# Fitting an antibody to a PepSY domain

A surface made largely of alanine, glycine, proline and small polar residues poses a chemical problem: it offers few large side chains to grip, and any polar group that a binder covers must be compensated for the water it loses. Such a site, with an aspartate in its midst, was the target here, on a PepSY domain-containing protein from Phyllobacterium.

Target sequence: MTRNTMQTAPADLQLACSSAAATKFGGDHASALPVSSAAVDGGKYQIILEAKGQRSTCLIDQAGTVLSLEKV

Starting antibody Fv: VH: EVQLVQSGPELKKPGASVKVSCKASGYSKTAPFLNWVRQAPGQGLEWMGWIYIEYRLITYADDFKGRFVFSLDTSVSTAYLQISSLKAEDTAVYYCERNYSVDNWGQGTLVTVSS VL: DIQVTQSPSSLSASVGDRVTITCITSTDIGEHLNWYQQKPGKVPKLLISGASKLQPGVPSRFSGSGSGTDFTLTISSLQPEDVATYYCLQYKDIPRTFGQGTKVEIK

Co-folded model of the target and the binder:
């Protein structure tokens, strides 16, 4: 099984995505939980968040800028 | 490019408070994170925590929960570090830092706590 | 907290020498490690991000390598202006943690 530690976003970027989701969709950042993360092209991360059965996709760069955030 | 300009050096007695400012200047884009880093005389760098500027989320390293308070005034693009109940071991240079497109450090603020 | 052990704590070398500084982390951090240079009396400067990405304006004699738990900063030919203390920083997890620093001097 290939270890995917390089695929996993740093914890502060995961927290940034949760905070962005709380701002955009309402709620507390602690309730929008990262359920997966993956490195994508251009040194970015795609993070899937889940809050109360709703999923969203956060695209974030290494500096912490949220590039997109959309409900699935 | 953005420059970080910090307030000047402070000389304080034990038990006093200090408030260090860190103002962004130059090009106006806001970085997502602003870090605070401490360096005691002759010692290494120590991460104190950060402010996620846009969403106002503050995180402290464990050793800095309590007497150390970060705050942000977005109307003047200025972050603050307040240290209450100052102790001699708080003597250090305090840096603000952010990494946006290019790594930026403030020039540092020396806080000296001496009786 | 992720412990970061930097070695050596200091070294003294001649101009032109190859210098190697290591950081070892207590857990696997992928490539989430930065290297900083702090010249005497100056603010720190980012040299290398993501274990191996050389920052703009940094001389090519500097290189970084490693992933997982073992990381290396190399200066291929030490120059007088490289006298500084070097720090690694892990940013995989919160809190971010610096290594203790390596002071580099010229003999």
């Amino acid at each position: 099984m290939t270890r995917n530690t390089m695929q996993t976003a740093p914890a502060d970027l995961q927290l940034a995505c949760s905070s962005a989701a709380a701002t955009k969709f309402g709620g507390d950042h602690a309730s929008a939980l990262p359920v997966s993360s993956a490195a994508v092209d251009g040194g970015k991360y795609q993070i899937i968040l889940e809050a109360k059965g709703q999923r969203s996709t956060c695209l974030i760069d290494q500096a912490g800028t949220v590039l997109s955030l959309e409900k699935v | 490019e953005v420059q970080l300009v910090q307030s000047g050096p402070e000389l304080k007695k034990p038990g006093a408070s200090v408030k260090v400012s860190c103002k962004a200047s130059g090009y106006s884009k806001t970085a997502p994170f602003l870090n605070w880093v401490r360096q005691a005389p002759g010692q290494g760098l120590e991460w104190m925590g950060w402010i996620y500027i846009e969403y106002r989320l503050i995180t402290y390293a464990d050793d800095f929960k309590g007497r150390f308070v970060f705050s942000l005034d977005t109307s003047v693009s200025t972050a603050y570090l307040q240290i209450s109940s100052l102790k001699a071991e708080d003597t250090a240079v305090y840096y603000c830092e952010r990494n946006y497109s290019v790594d930026n450090w403030g020039q540092g603020t020396l806080v000296t706590v001496s009786s | 907290d992720i412990q970061v052990t930097q070695s050596p704590s200091s070294l003294s070398a001649s101009v032109g020498d190859r210098v190697t500084i290591t950081c070892i982390t207590s857990t696997d951090i992928g490539e989430h490690l930065n290297w900083y240079q702090q010249k005497p009396g100056k603010v720190p400067k980012l040299l290398i991000s993501g274990a191996s990405k050389l920052q703009p304006g940094v001389p090519s004699r500097f290189s970084g390598s490693g992933s997982g738990t073992d990381f290396t900063l190399t200066i291929s030919s030490l120059q007088p202006e490289d006298v500084a203390t070097y720090y690694c920083l892990q940013y995989k997890d919160i809190p971010r943690t610096f290594g203790q620093g390596t002071k580099v001097e010229i003999k």

The prefixes H: and L: mark the antibody's heavy and light chains, and target residues have no prefix. Numbering is sequential along each chain. All structures and outcomes were predicted by computation, and none was checked by experiment.

Initially, the heavy chain lay against the target's helix from D12 to T23 and the loop around G64. The light chain covered the N-terminal stretch and formed a salt bridge to D12. Each candidate was made from the best design so far, called the parent sequence, and compared with it.

## Candidate 1

L:I29→P changed a residue that grazed T5, and L:K92→N one whose backbone hydrogen-bonded to that of A11. The pair was predicted to be neutral and was not kept. Proline made no stable contact, while asparagine preserved the A11 bond, which needs no side-chain atoms.

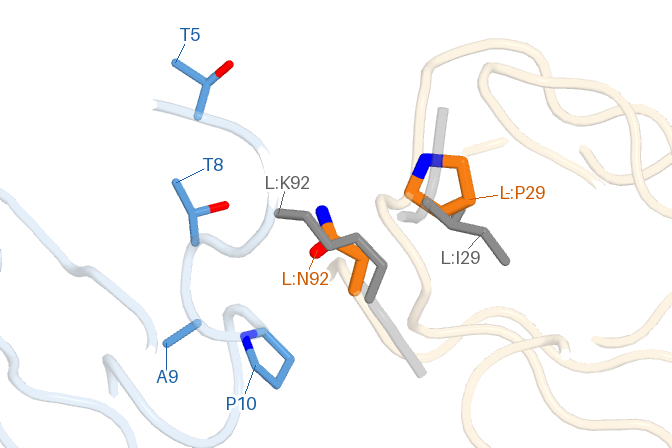
L:K92→N and L:I29→P near T5, T8 and P10, with old side chains gray, new ones orange and target residues blue. The close-ups each come from a single predicted structure, whose polar contacts are dashed; only those that persist from model to model count as bonds in the text.

## Candidate 2

L:K92→F altered the same backbone partner of A11, and L:I94→L a residue resting on A11 and D12. This candidate ranked better and became the parent sequence. Both positions kept their contacts, and phenylalanine added packing against T5 and T8. Covering these threonines may have outweighed the loss of a hydrogen bond from L:H32 to the T8 backbone.

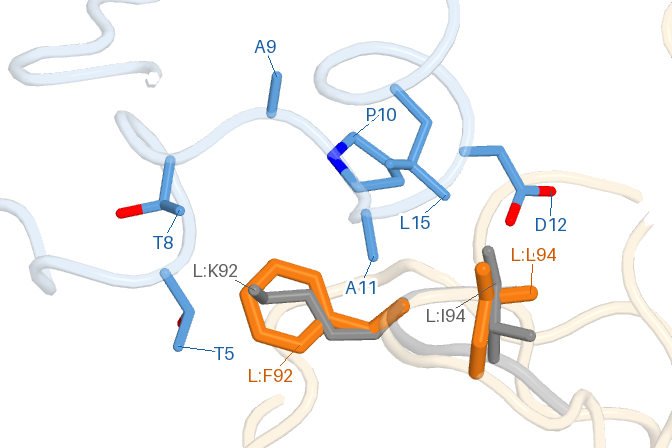
L:K92→F and L:I94→L beside T5, T8, A11 and D12.

## Candidate 3

H:P32→L replaced a proline lying against A63 and G64, while H:T59→Y replaced a threonine at the edge of L15. The pair came out far ahead in the prediction, and both mutations were carried forward. Leucine covered G64 and T65, tyrosine found no lasting partner, and the contacts of H:W50 with L15 and H:L57 with H29 disappeared. These changes do not explain so large a gain.

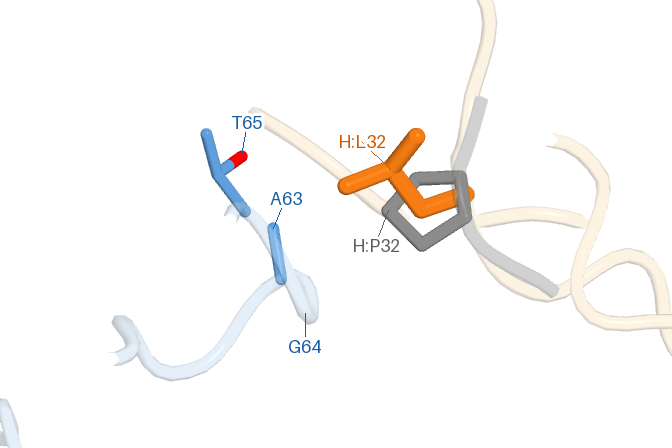
H:P32→L beside A63, G64 and T65.

## Candidate 4

In CDR-L3, L:D93→W changed a residue that only brushed A11, and L:L94→M one packed against A11 and D12. The calculation strongly disfavored the result. Tryptophan remained peripheral, and methionine scarcely reached either partner. A branched side chain may fill this spot better than a flexible one, although the bulky tryptophan could also have been costly.

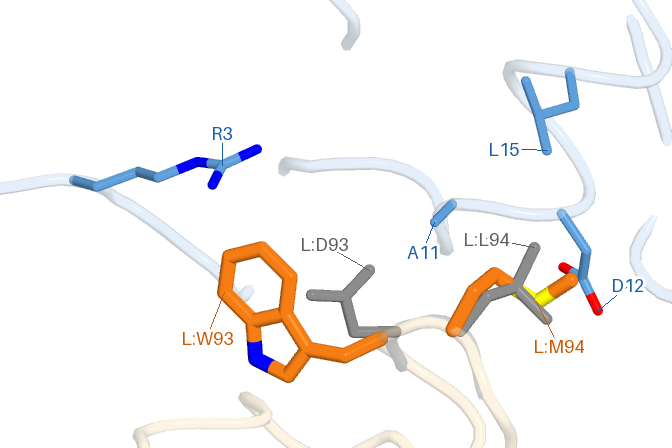
L:L94→M and L:D93→W near A11, D12 and L15.

## Candidate 5

This candidate combined H:L32→M, H:F33→Y, H:Y52→S and L:D93→H. H:L32 had covered G64 and T65, and H:F33 had touched D12, L13, A63 and G64. H:Y52 had rested on A16 and G64, hydrogen-bonding to the latter's backbone, while L:D93 had skimmed A11.

It ranked far worse. Methionine and serine made no stable contacts, the new tyrosine sat on A16 and G64, and histidine stayed marginal. H:Y55 also shifted from T23 toward V66. Serine was probably too short to reach G64, one of several possible costs.

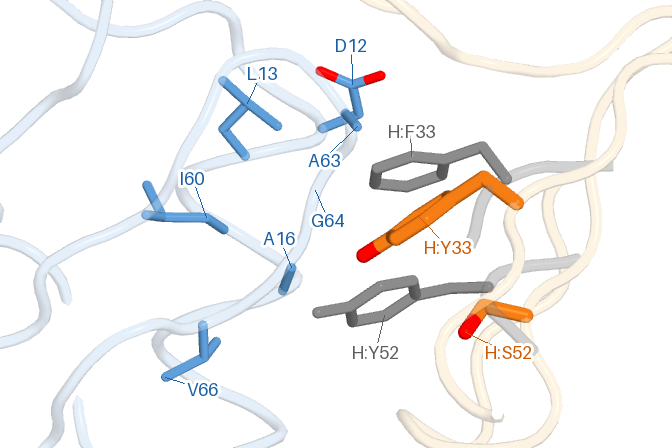
H:F33→Y and H:Y52→S among D12, L13, A16 and G64.

## Candidate 6

H:F33→Y was next combined with H:Y55→A, L:H32→Y and L:F92→Y. H:F33 had spanned helix and loop, and H:Y55 had lain along S19, A20 and T23. L:H32 had touched P10 and hydrogen-bonded to Y45, while L:F92 had covered T5, T8 and P10.

By the model, this candidate was far less likely to bind. It could not be placed reliably on the target, so its contacts are unknown. Removing the H:Y55 ring plausibly cost helix packing, but no single mutation can be blamed.

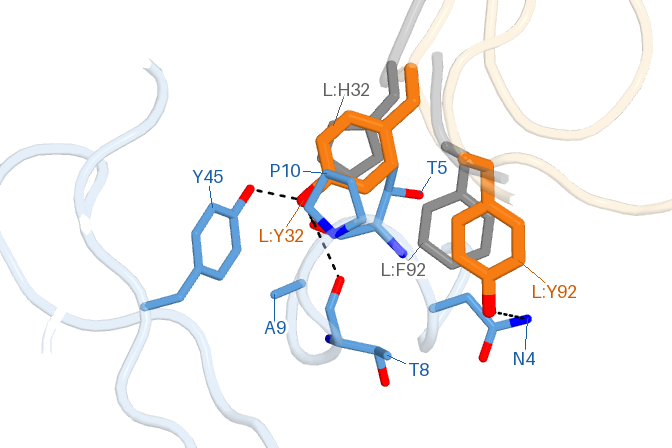
L:H32→Y and L:F92→Y with T5, T8, P10 and Y45.

## Candidate 7

H:Y52→H changed the ring on A16 and G64, and L:D28→Y an aspartate that touched M1 and hydrogen-bonded to T5. Together they were predicted to be strongly deleterious. Histidine kept the G64 hydrogen bond without the packing, whereas L:Y28 kept only packing against T5. A hydrogen bond alone may therefore be insufficient at H:52.

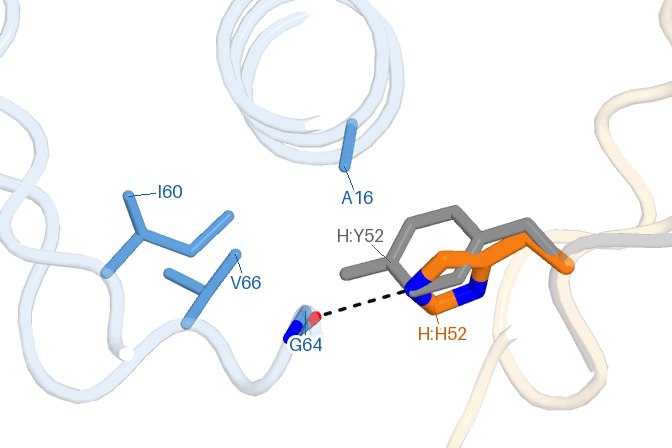
H:Y52→H near A16, I60, G64 and V66.

## Candidate 8

H:L32→T and H:F33→V altered two residues on the G64 loop. With them came L:F92→M, at the ring over T5, T8 and P10, and L:R96→V, at the salt bridge to D12. The candidate fell far behind in the prediction, with no trustworthy arrangement of the complex. Losing two rings and the aspartate's charged partner probably removed too much at once.

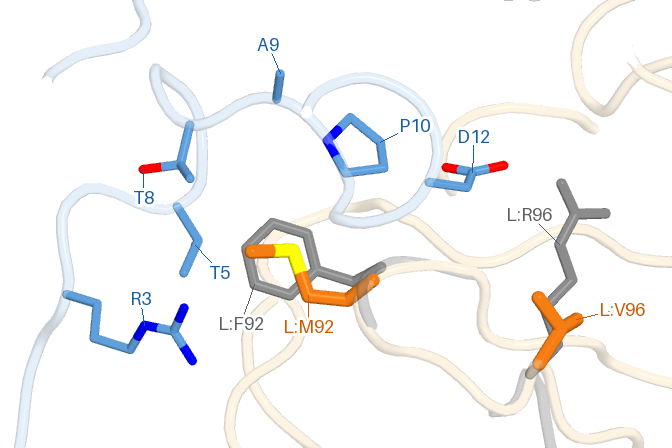
L:F92→M and L:R96→V with T5, T8, P10 and D12.

## Candidate 9

The light chain received L:D28→E, L:I29→V, L:Y91→Q and L:R96→M. L:D28 had contacted M1 and T5, and L:R96 had paired with D12. L:I29 had merely grazed T5, as L:Y91 had P10 and Q62.

This set ranked far worse. Glutamate retained only T5 packing, valine and glutamine contributed little, and methionine hardly reached D12. Leaving that carboxylate without a replacement polar partner was a likely cost.

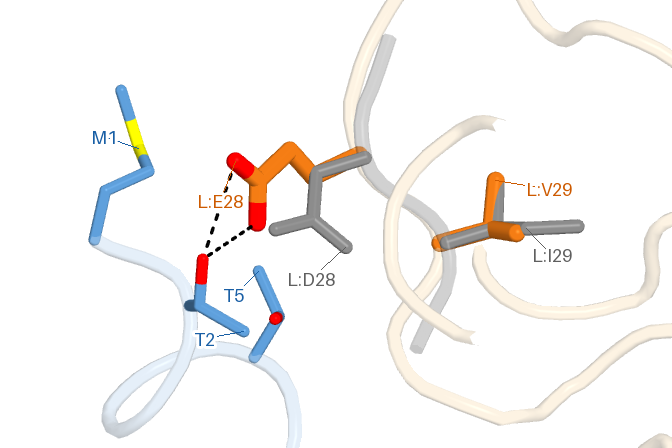
L:D28→E and L:I29→V near M1, T2 and T5.

## Candidate 10

H:L32→F and H:Y52→F changed two partners of G64, L:D28→E a partner of M1 and T5, and L:L94→Q the leucine on A11 and D12. The combination was heavily disfavored by the calculation. H:F52 still rested on A16 but, lacking a hydroxyl, lost the G64 hydrogen bond. The other three new residues made only glancing contacts, so the penalty may have been shared.

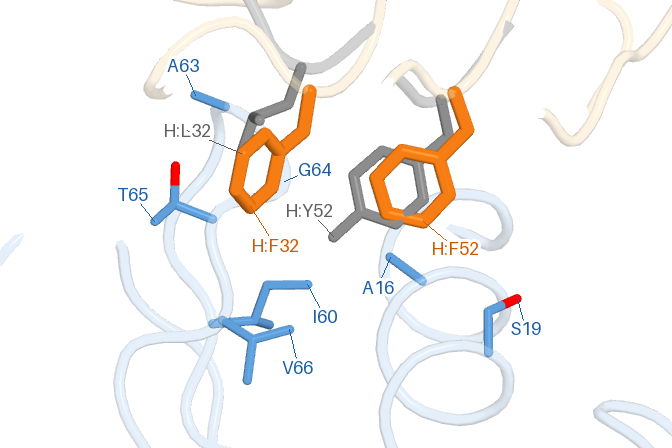
H:Y52→F and H:L32→F near A16, A63, G64 and T65.

## Candidate 11

H:L32→P restored proline where leucine covered G64 and T65, and L:F92→D replaced the ring on T5, T8 and P10. The candidate ranked about level with the parent sequence, which was retained. Proline covered the same residues, while aspartate kept only the A11 backbone bond. Neither leucine nor phenylalanine seemed essential in this setting, although opposing effects could have cancelled.

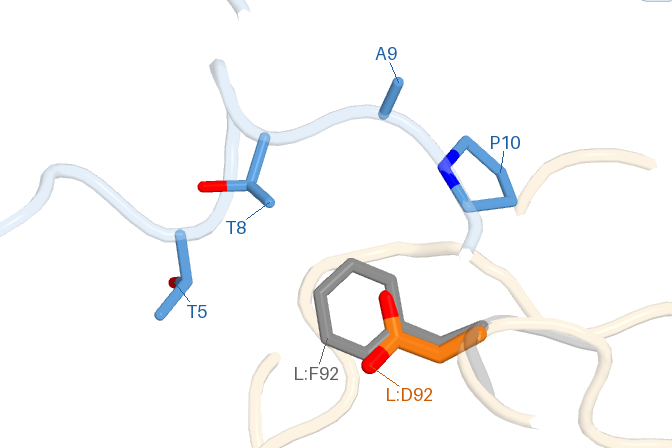
L:F92→D beside T5, T8, A9 and P10.

## Candidate 12

H:F33→A replaced the ring touching D12, L13, A63 and G64, and L:F92→P changed the residue that covered T5, T8 and P10 and bonded to A11. The model judged binding far less likely and gave no dependable pose. Alanine may have left a gap, and proline, which restricts the backbone and lacks an amide hydrogen, may have disturbed the pairing with A11.

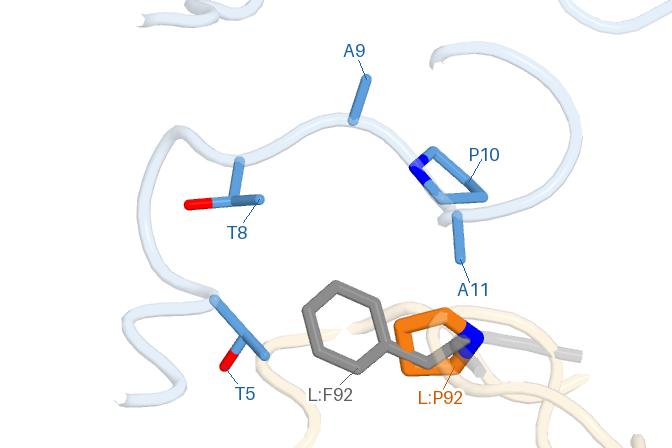
L:F92→P with T5, T8, P10 and A11.

## Candidate 13

Here the mutations were H:L32→P, H:Y100→R, L:H32→Y and L:R96→Y. H:L32 had lain on G64 and T65, and H:Y100 on A63. L:H32 had contacted P10 and Y45, and L:R96 had supplied the salt bridge to D12.

The set was predicted to be beneficial and became the parent sequence. H:R100 took over the salt bridge, packed against D12, L13 and A63, and hydrogen-bonded to both the backbone and side chain of Q62. L:Y96 hydrogen-bonded to D12, L:Y32 covered P10 and bonded to Y45 and Q62, and H:P32 sat on A63 and G64.

Unlike in candidate 9, D12 received new polar partners when L:R96 left. This network around D12 and Q62 probably explains the gain, even though H:F33 lost its loop contacts.

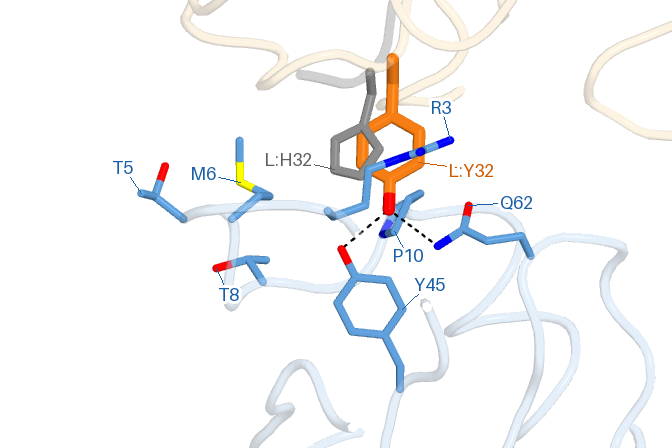
L:H32→Y among P10, Y45 and Q62.

## Candidate 14

H:L57→D changed a leucine against L15, S19 and H29, and H:Y59→T a tyrosine that skimmed L15. L:E31→N and L:K53→T altered residues with no regular target partner. The candidate came out far behind in the prediction. Aspartate hydrogen-bonded to S19 and H29 but left L15, while the other three gained nothing. The new bonds may not have repaid the lost nonpolar packing and the cost of desolvating a charge. Reversing H:T59→Y from candidate 3 may also have mattered.

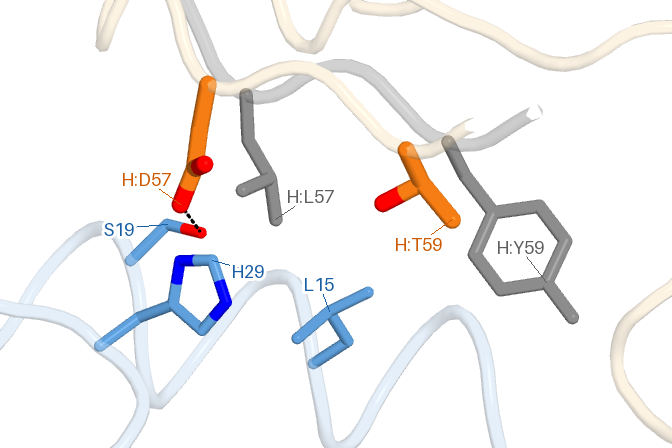
H:L57→D and H:Y59→T near L15, S19 and H29.

## Candidate 15

L:E31→N, at a position with no stable contact, was paired with L:F92→D, where the ring now covered M6, T8 and P10. The pair ranked worse. Asparagine gained a hydrogen bond to Q7 and aspartate kept the A11 bond, but the ring's packing vanished, and H:R100 and L:Y32 each lost a bond to Q62. Since candidate 11 tolerated this aspartate, the ring's value may depend on its neighbors, or L:E31→N may have contributed.

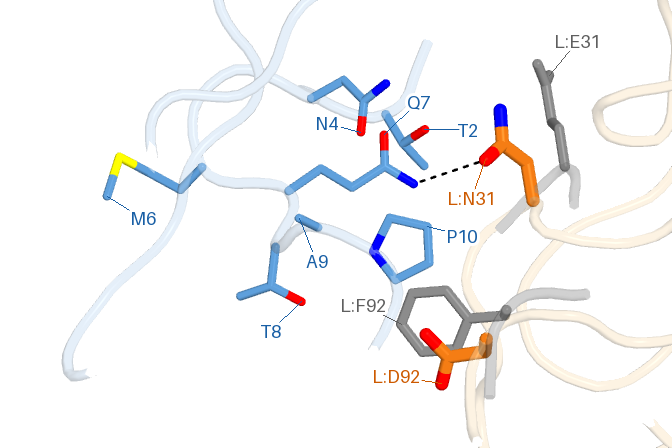
L:F92→D and L:E31→N near M6, Q7, T8 and P10.

## Candidate 16

H:Y55→D changed the ring along S19, A20 and T23, and H:R100→Y the arginine linking D12 and Q62. H:Y59→F and L:D93→N altered marginal neighbors of L15 and A11, respectively. The calculation strongly disfavored this set. H:D55 contacted only S19, with a hydrogen bond, H:Y100 just brushed D12, and the other two added nothing. With tyrosine already at L:96, D12 had no salt bridge left, which probably compounded the reduced helix coverage.

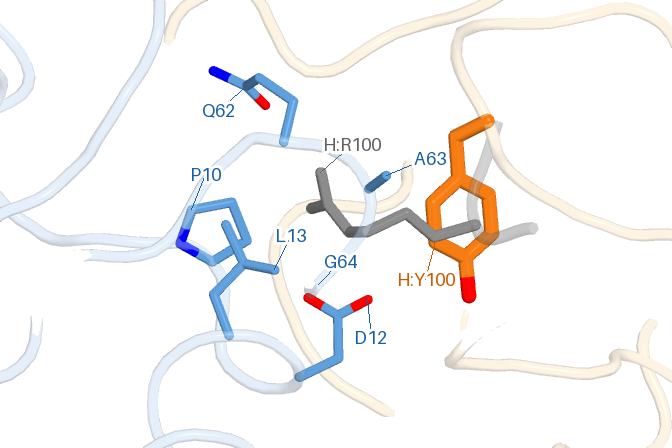
H:R100→Y among D12, L13, Q62 and A63.

## Candidate 17

H:L57→F and H:Y59→G were combined with H:R100→E and L:Y32→F. H:L57 had touched L15, S19 and H29, and H:Y59 had grazed L15. H:R100 had engaged D12 and Q62, and L:Y32 had contacted P10, Y45 and Q62.

The mutations were predicted to be strongly deleterious. H:F57 kept only S19 and L:F32 only P10, while glycine and glutamate had no lasting contacts. Glutamate was probably repelled by D12, and L:F32 lacked the hydroxyl needed to bond with Y45 and Q62.

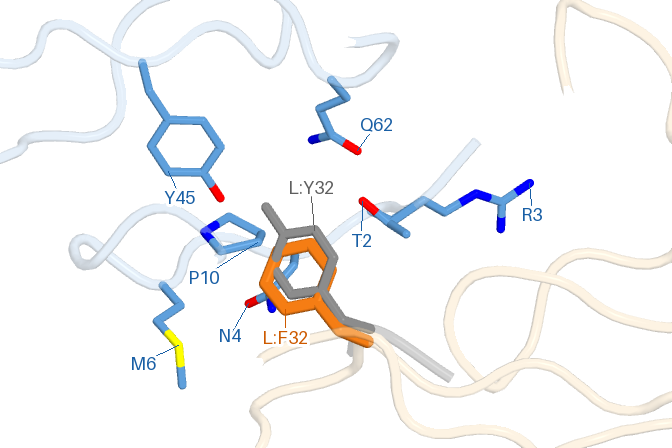
L:Y32→F near P10, Y45 and Q62.

## What this target asks of a binder

Candidate 13 was the best design overall and ranked far better than the start, with a confidently predicted interface. It carried H:T59→Y, H:Y100→R, L:H32→Y, L:K92→F, L:I94→L and L:R96→Y, while H:32 had returned to proline.

Final sequence: VH: EVQLVQSGPELKKPGASVKVSCKASGYSKTAPFLNWVRQAPGQGLEWMGWIYIEYRLIYYADDFKGRFVFSLDTSVSTAYLQISSLKAEDTAVYYCERNRSVDNWGQGTLVTVSS VL: DIQVTQSPSSLSASVGDRVTITCITSTDIGEYLNWYQQKPGKVPKLLISGASKLQPGVPSRFSGSGSGTDFTLTISSLQPEDVATYYCLQYFDLPYTFGQGTKVEIK

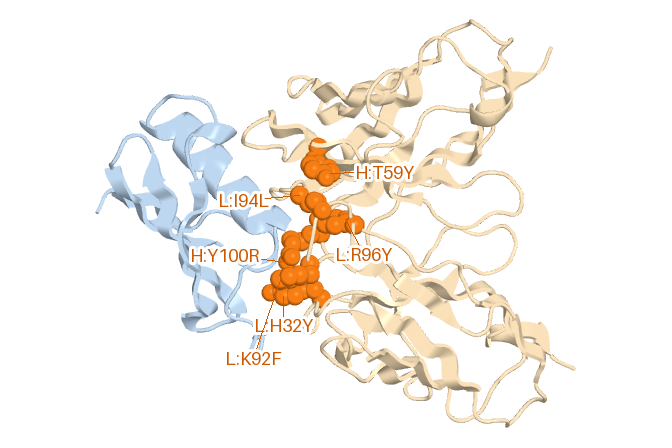
The final complex, with the target pale blue, the binder pale orange and side chains that differ from the start as orange spheres.

Because mutations always came in groups, preferences at single positions remain inferences. The predictions favored a polar center: arginine at H:100 pairing with D12 and reaching Q62, tyrosine at L:96 bonding to D12, and tyrosine at L:32 bonding to Y45 and Q62.

Around that center, they favored rings and branched nonpolar side chains. H:F33 and H:W50 flanked D12, H:Y52 combined A16 packing with a bond to the G64 backbone, and H:Y55, H:L57 and L:L94 covered the helical surface. L:92 paired with the A11 backbone, preferably with phenylalanine in the final setting. Proline or leucine suited H:32, while the contacts revealed no clear role for H:Y59.

The predictions disfavored designs that left D12 without a positive partner, put acidic residues at H:55, H:57 or H:100, replaced H:Y52, put methionine or glutamine at L:94, or changed H:F33 and L:F92 together. Candidates that traded packing for new hydrogen bonds at the rim also came out behind.